Student: The target is a Bacillota hydroxymethylpyrimidine/phosphomethylpyrimidine kinase. How does a minibinder satisfy the polar backbone of an exposed strand while covering the greasy side chains beside it?

Target: MKTVLSIAGTDPSGGAGIQADLKAMTMNGVFAMSAVTALVVQNTTGVKEIIEMTPAFLGAQIDAVFEDIPPDAVKIGMVASCRLIKKIAERLRIYQAKTLW

Starting binder: GKPRAEIQIQEDEDGNTYLLAIVRDSDGFVIAMAFPVKPDEDIGDKLEEALEIFDEFLSELDVDADIEAPPKDDPDYDELKKVFEKFKKKKSQ

Backbone model:
């Protein structure tokens, strides 16, 4: 079974973000894992509040996944901040070297 | 083999458009970044944004790969090609 890590924010409505990714991946026979970039207060009418993860906390989530079940692929949803994008790249660089790029 | 990078235009099951920036190695490991394109957004502007972000991401990832242009059979190919060529020209300066 293929494994995928989704790195994205939440969407409590289930239409986007981690929620939509996990549902779509599971429906396609993929073992889906997650690392949350932001907690979002939203529904189908809009976004009210965002709590963005710190780079350190996001990195720890990515590490926890890779240390147990290294994904076959990583999908990154739209990330609001440059600092989170850089942290994602930093952690993935370490693990891509281990997968023999 | 060496890593390959590209940007594709995709639609999901609900008809939402997004740009999918993909880098993969010869062993099948894939990293993709998704950039949603809202119905009222210009796809060329979004591509320019996506290229800048993805290029920076590849640099931080320490991956030396040229980003391949979208396929010729894409309905927005002419606009996307112009944006892509502008990006490559700016990068080479």
């Amino acid at each position: 079974m293929k494994t995928v890590l989704s790195i994205a924010g939440t969407d409590p409505s289930g239409g986007a973000g981690i929620q939509a990714d996990l549902k779509a991946m599971t429906m396609n026979g993929v073992f889906a894992m997650s690392a949350v970039t932001a907690l979002v207060v939203q529904n189908t009418t809009g976004v009210k509040e965002i709590i963005e993860m710190t780079p350190a906390f996001l990195g720890a989530q990515i590490d926890a996944v890779f240390e147990d079940i290294p994904p076959d692929a990583v999908k990154i949803g739209m990330v609001a901040s440059c600092r989170l994008i850089k942290k994602i790249a930093e952690r993935l660089r370490i693990y891509q070297a281990k997968t023999l790029w | 083999g060496k890593p390959r990078a590209e940007i594709q235009i995709q639609e999901d099951e609900d008809g939402n458009t997004y740009l999918l920036a993909i880098v993969r190695d010869s062993d099948g490991f894939v990293i993709a970044m998704a950039f949603p394109v809202k119905p009222d957004e210009d796809i060329g502007d979004k591509l320019e944004e996506a290229l800048e972000i993805f290029d920076e991401f590849l640099s931080e990832l320490d991956v030396d790969a040229d980003i391949e242009a979208p396929p010729k059979d894409d309905p927005d190919y002419d606009e996307l090609k112009k944006v892509f060529e502008k990006f490559k020209k700016k990068k080479s300066q």

Tutor: The binder's third strand pairs with target Val74, Ile76 and Met78, while its first helix lies against the target helix bearing Ile85, Ala89 and Leu92. All structures and outcomes here come from computation, not experiment.

Student: Tell me if Glu11Lys/Ala32Glu compromises binding.

Tutor: No, predicted binding is intact, though no better, so the starting design remains the parent, the best so far. Binder position 11 makes no lasting contact. Position 32 bonds to target Val74 and Ile76 through its backbone, which glutamate also supplies.

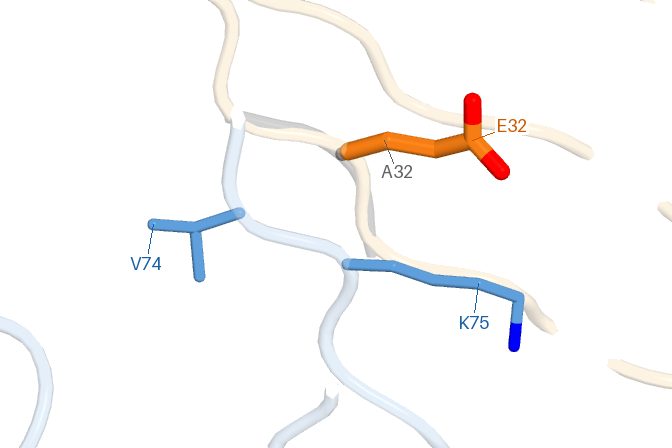
Ala32Glu beside target Val74 and Lys75, with the old side chain gray, the new one orange and target residues blue. Dashes in these pictures mark polar contacts in a single prediction; the text counts only contacts that most of the models share.

Student: Would Ala34Arg/Phe35His be a step backward?

Tutor: Yes, predicted binding worsens sharply. In the parent's strand, Ala34 pairs with target Ile76 and Met78, and Phe35 rests against Met78. This design has no reliable placement, and neither substitution can be blamed alone.

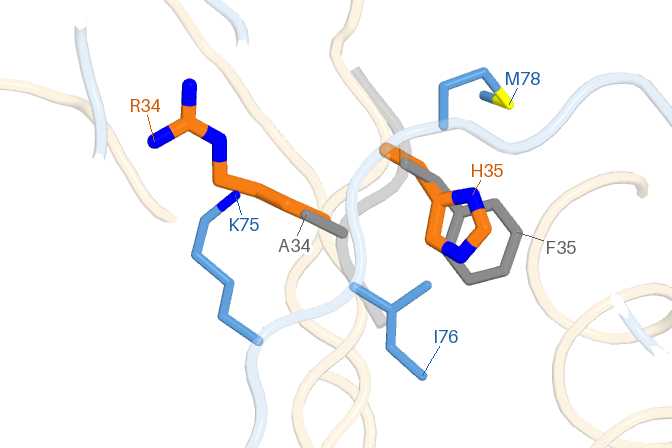
Ala34Arg/Phe35His with target Lys75, Ile76 and Met78.

Student: Say we introduce Ala34Leu/Phe35Lys/Pro36Ser/Val63Ala. Gain, loss, or no real change?

Tutor: A large predicted loss, with the binder's position uncertain. Parent residues 34 to 36 all meet target Met78, whereas Val63, in a loop, only grazes the target. Disturbing the strand seems the likelier cause.

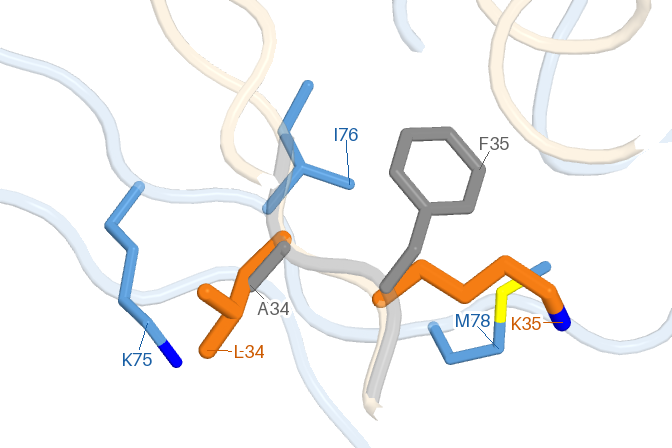
Ala34Leu/Phe35Lys laid onto the parent's pose, with target Lys75, Ile76 and Met78.

Student: Does Gly28Asn/Leu61Val compromise binding?

Tutor: Yes, severely in the prediction, and no dependable complex emerges. The parent's helical Leu61 reaches target Ala89, Leu92, Arg93 and Gln96; valine is shorter and less suited to helices. Replacing the binder's flexible Gly28, near target Asp72, could also hurt.

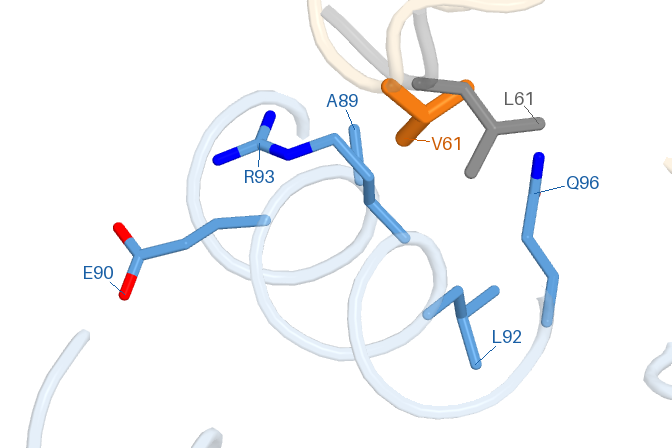
Leu61Val laid onto the parent's pose, with target Ala89, Leu92, Arg93 and Gln96.

Student: Would Ile22Thr/Asp27Lys/Ala32Glu/Glu79Lys set the binder back?

Tutor: No, the prediction is more like standing still. Binder positions 22 and 79 stay off the interface, and Glu32 keeps the backbone pairing. Loop residue Lys27 settles against target Leu100 without evident benefit.

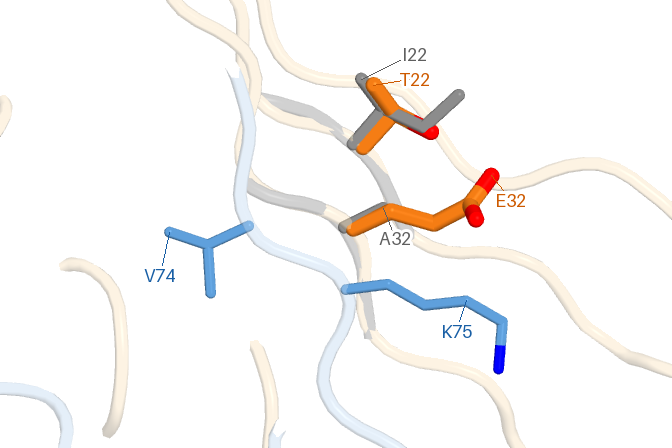
Ile22Thr/Ala32Glu with target Val74 and Lys75.

Student: Say we make Gly1Ser/Glu56Phe. Gain, loss, or neither?

Tutor: A predicted gain, and this becomes the parent. Glu56 in the binder helix only brushes target Lys86, but Phe56 lies against both Ile85 and Lys86. Binder Val63 also gains contact with target Trp101. Position 1 has no stable contact, so the gain probably comes from the ring covering isoleucine and lysine's hydrocarbon stem.

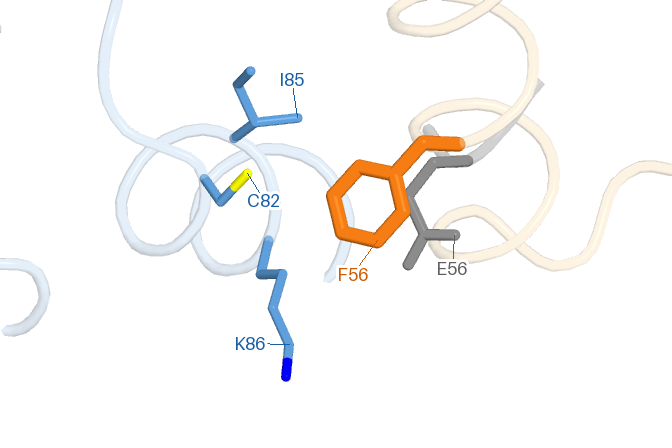
Glu56Phe with target Cys82, Ile85 and Lys86.

Student: Tell me if Ala32Ser/Phe57Thr compromises binding.

Tutor: Yes, modelled binding weakens. Ser32 preserves the strand bonds. On the binder helix, Phe57 spans target Ile76, Ile85 and Ala89, while threonine reaches only Ile85. Losing that bridge between the target's strand and helix is the likely cost.

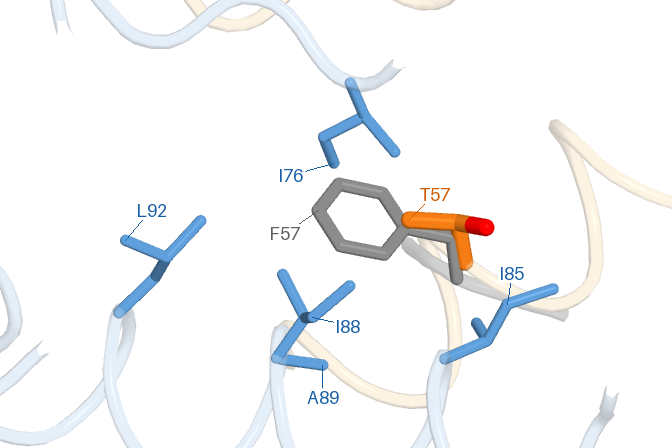
Phe57Thr with target Ile76, Ile85, Ile88, Ala89 and Leu92.

Student: Would Ala32Glu/Ala34Glu/Asp62Gly/Phe84Leu be a step backward?

Tutor: No, a predicted step forward, and all four pass into the new parent. Glu34 keeps its backbone bond to target Ile76 and adds packing and a salt bridge with Lys75. Binder Ile31 also gains contact with Ile76. Glu32 pairs as before, and Leu84 stays off the interface. Gly62 mostly lets go of target Arg93, and binder Glu60 loses its backbone bond to that arginine. The salt bridge is a plausible source of the gain, though no design isolates it.

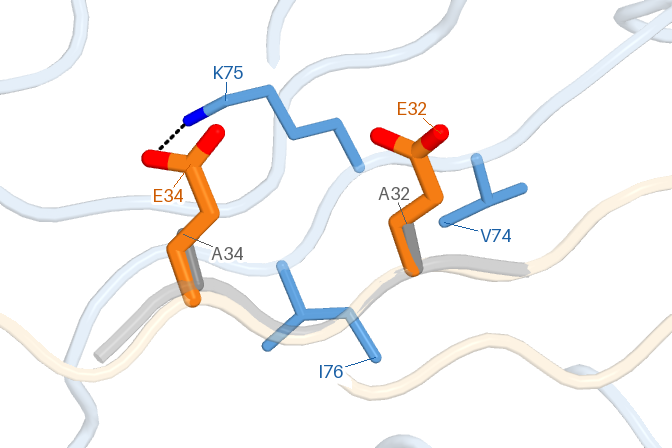
Ala32Glu/Ala34Glu with target Val74, Lys75 and Ile76.

Student: Suppose we build in Val30Thr/Ile31Asn/Glu32Tyr/Pro36Val. Gain, loss, or no real change?

Tutor: A large computed loss. Binder positions 30 and 32 lose their backbone bonds to target Val74, and position 36 leaves Met78. Ile31 nestles among target Val74, Ile76 and Leu92, whereas polar asparagine merely skims the first two. The strand seems to come partly unzipped, despite new hydrogen bonds from binder Glu34 and Glu60.

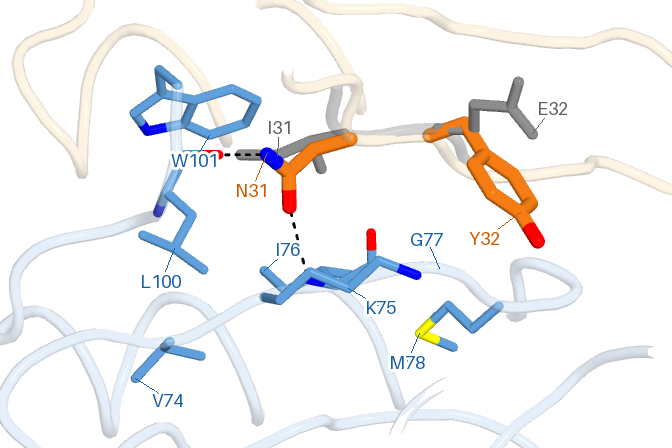
Ile31Asn/Glu32Tyr with target Val74, Lys75 and Ile76, the parent laid onto the new pose.

Student: Tell me whether Val30Leu/Glu32Lys/Glu34Arg/Glu60Lys compromises binding.

Tutor: Yes, it is predicted to. The backbone bonds survive, and Lys60 still meets target Lys86. But Arg34 puts a positive charge beside target Lys75, probably turning attraction into repulsion. Binder Ile31 also loses contact with target Val74.

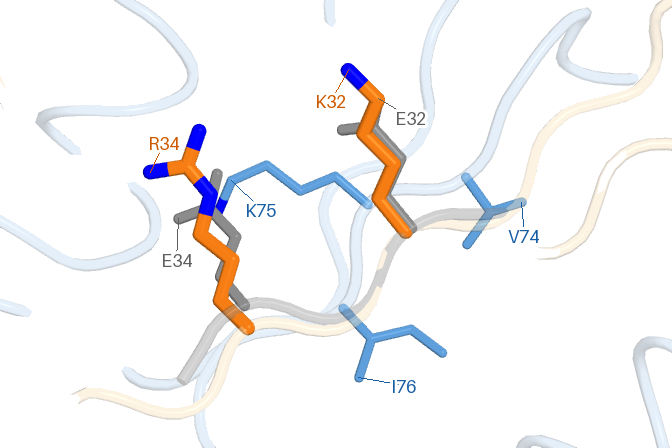
Glu32Lys/Glu34Arg with target Val74, Lys75 and Ile76.

Student: Would Val30Ala/Glu60Ile/Leu61Val/Gly62Asn be a step backward?

Tutor: Yes, expected binding worsens. Ala30 keeps its backbone bond, and Ile60 and Asn62 actually touch more of the target helix. Yet Val61 holds only target Ala89, giving up Leu92 and Arg93, and binder Ile31 loses target Val74 and Ile76. Added contacts apparently cannot replace that packing.

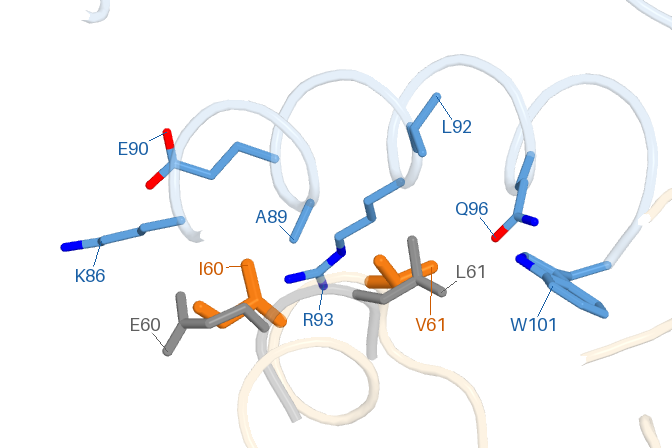
Glu60Ile/Leu61Val with target Lys86, Ala89, Glu90, Leu92 and Arg93.

Student: Say we engineer in Asp25His/Phe57Glu. Gain, loss, or little change?

Tutor: A heavy predicted loss. His25, on the binder's second strand, gains a hydrogen bond to target Gln96. However, Glu57 retains only target Ala89, abandoning Ile76, Ile85 and Ile88, and binder Ile31 and Leu61 lose contacts too. A carboxylate is costly to strip of water, so it probably suits this oily patch poorly.

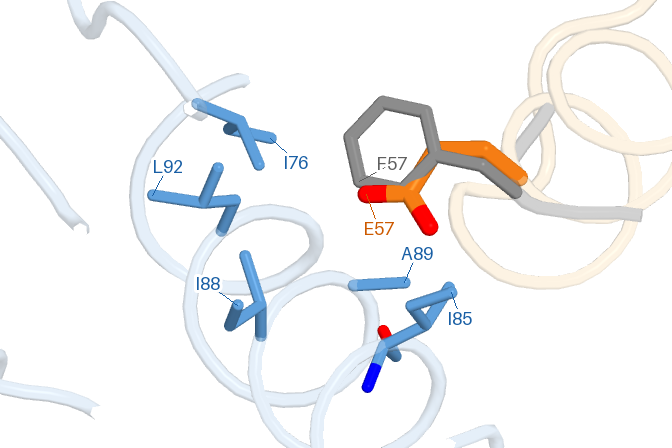
Phe57Glu with target Ile76, Ile85, Ile88 and Ala89.

Student: Does Val23Leu/Val30Asp/Met33Asn/Phe57Gly compromise binding?

Tutor: Yes, greatly, according to the prediction, which offers no trustworthy arrangement. The parent's Met33 and Phe57 both cover target Ile76, Val30 pairs with target Val74, and Val23 makes no stable contact. Removing the ring while making the strand more polar plausibly strips away hydrophobic cover.

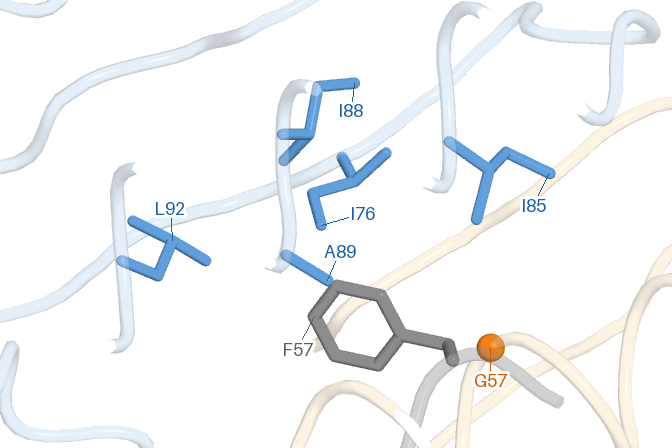
Phe57Gly with target Ile76, Ile85, Ile88 and Ala89.

Student: Would Asp14Lys/Asp27Lys set the binder back?

Tutor: No, predicted binding stands about still, and the parent stays. Both are loop positions. Lys14 stays clear of the target, while Lys27 bonds to the backbone of target Thr99 and touches Leu100. Such peripheral contacts may offer little more than water does.

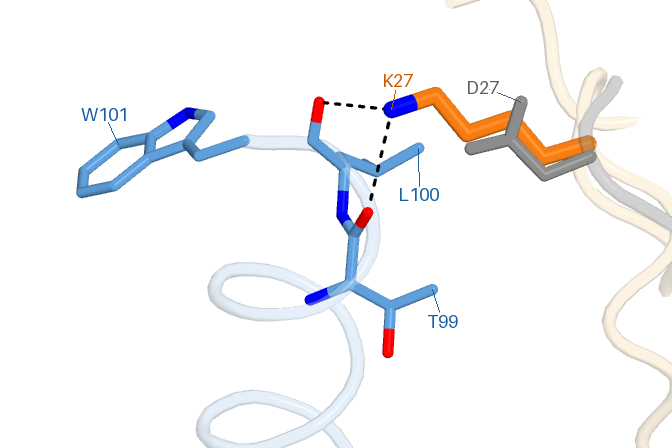
Asp27Lys with target Thr99, Leu100 and Trp101.

Student: And Val23Leu/Asp27Lys: gain, loss, or no real change?

Tutor: No real predicted change, so neither is kept. Leu23 remains off the interface, and Lys27 now leans on target Trp101. Binder Ile31 loses its packing against target Val74, Ile76 and Leu92; the contacts don't explain why that costs so little here.

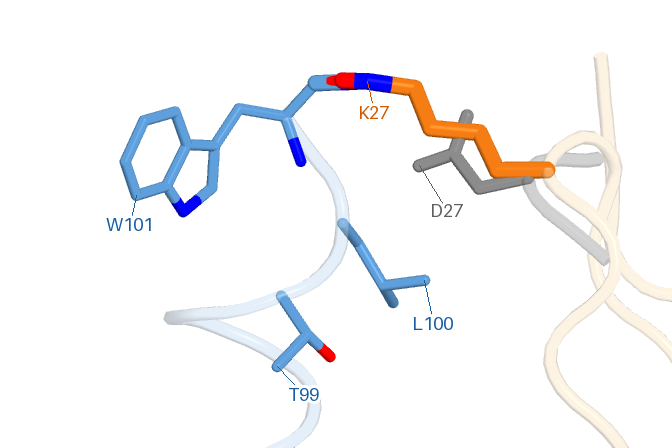
Asp27Lys alongside target Thr99, Leu100 and Trp101.

Student: Tell me if Phe29Arg/Leu61Glu compromises binding.

Tutor: Yes, modelled binding falls steeply. The strand's Phe29 lies over target Asp72, Ala73, Val74 and Gln96, whereas arginine makes only glancing contacts. Glu61 keeps target Leu92 and Arg93, even bonding to the latter's backbone, but loses Ala89. Both substitutions put charge where hydrophobic groups sit, and either could be responsible.

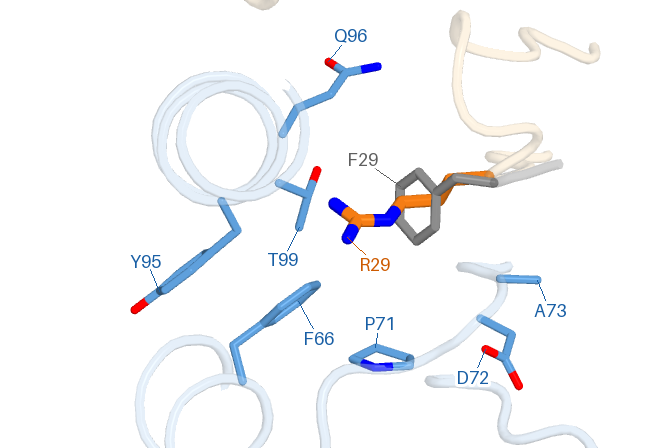
Phe29Arg with target Phe66, Asp72, Ala73 and Gln96.

Student: Which design comes out best overall?

Tutor: The one carrying Gly1Ser/Ala32Glu/Ala34Glu/Glu56Phe/Asp62Gly/Phe84Leu. It is predicted to bind far better than the starting design, with a confidently modelled interface.

Final binder: SKPRAEIQIQEDEDGNTYLLAIVRDSDGFVIEMEFPVKPDEDIGDKLEEALEIFDFFLSELGVDADIEAPPKDDPDYDELKKVLEKFKKKKSQ

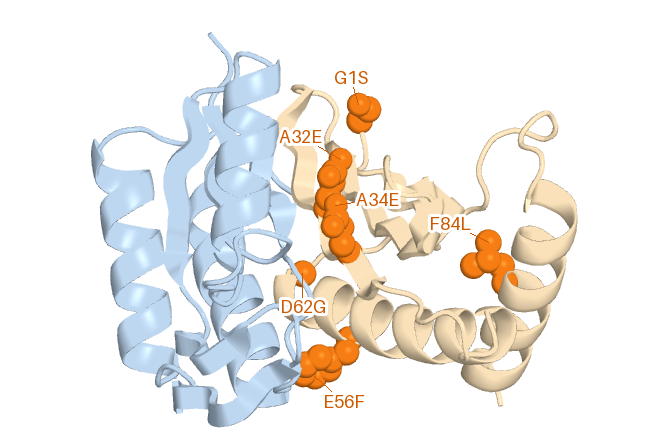
The final complex, with the target pale blue, the binder pale orange and side chains that differ from the start as orange spheres.

Student: What does this target want from a binder?

Tutor: The predictions favor a strand whose backbone at positions 30, 32 and 34 pairs with target Val74 and Ile76. Position 32 accepts alanine or glutamate, while 34 appears to prefer an acid facing target Lys75. Around that pairing they favor hydrophobic binder side chains: Phe29, Ile31, Met33 and Pro36 along the strand, and Phe56, Phe57 and Leu61 against the target helix.

They disfavor small or polar residues at 57, a shorter or charged one at 61, positive charge at 29 or 34, and polar replacements along the strand's greasy face. Most of this is inferred from substitutions made together. Extra contacts from loop position 27 bring no clear predicted benefit.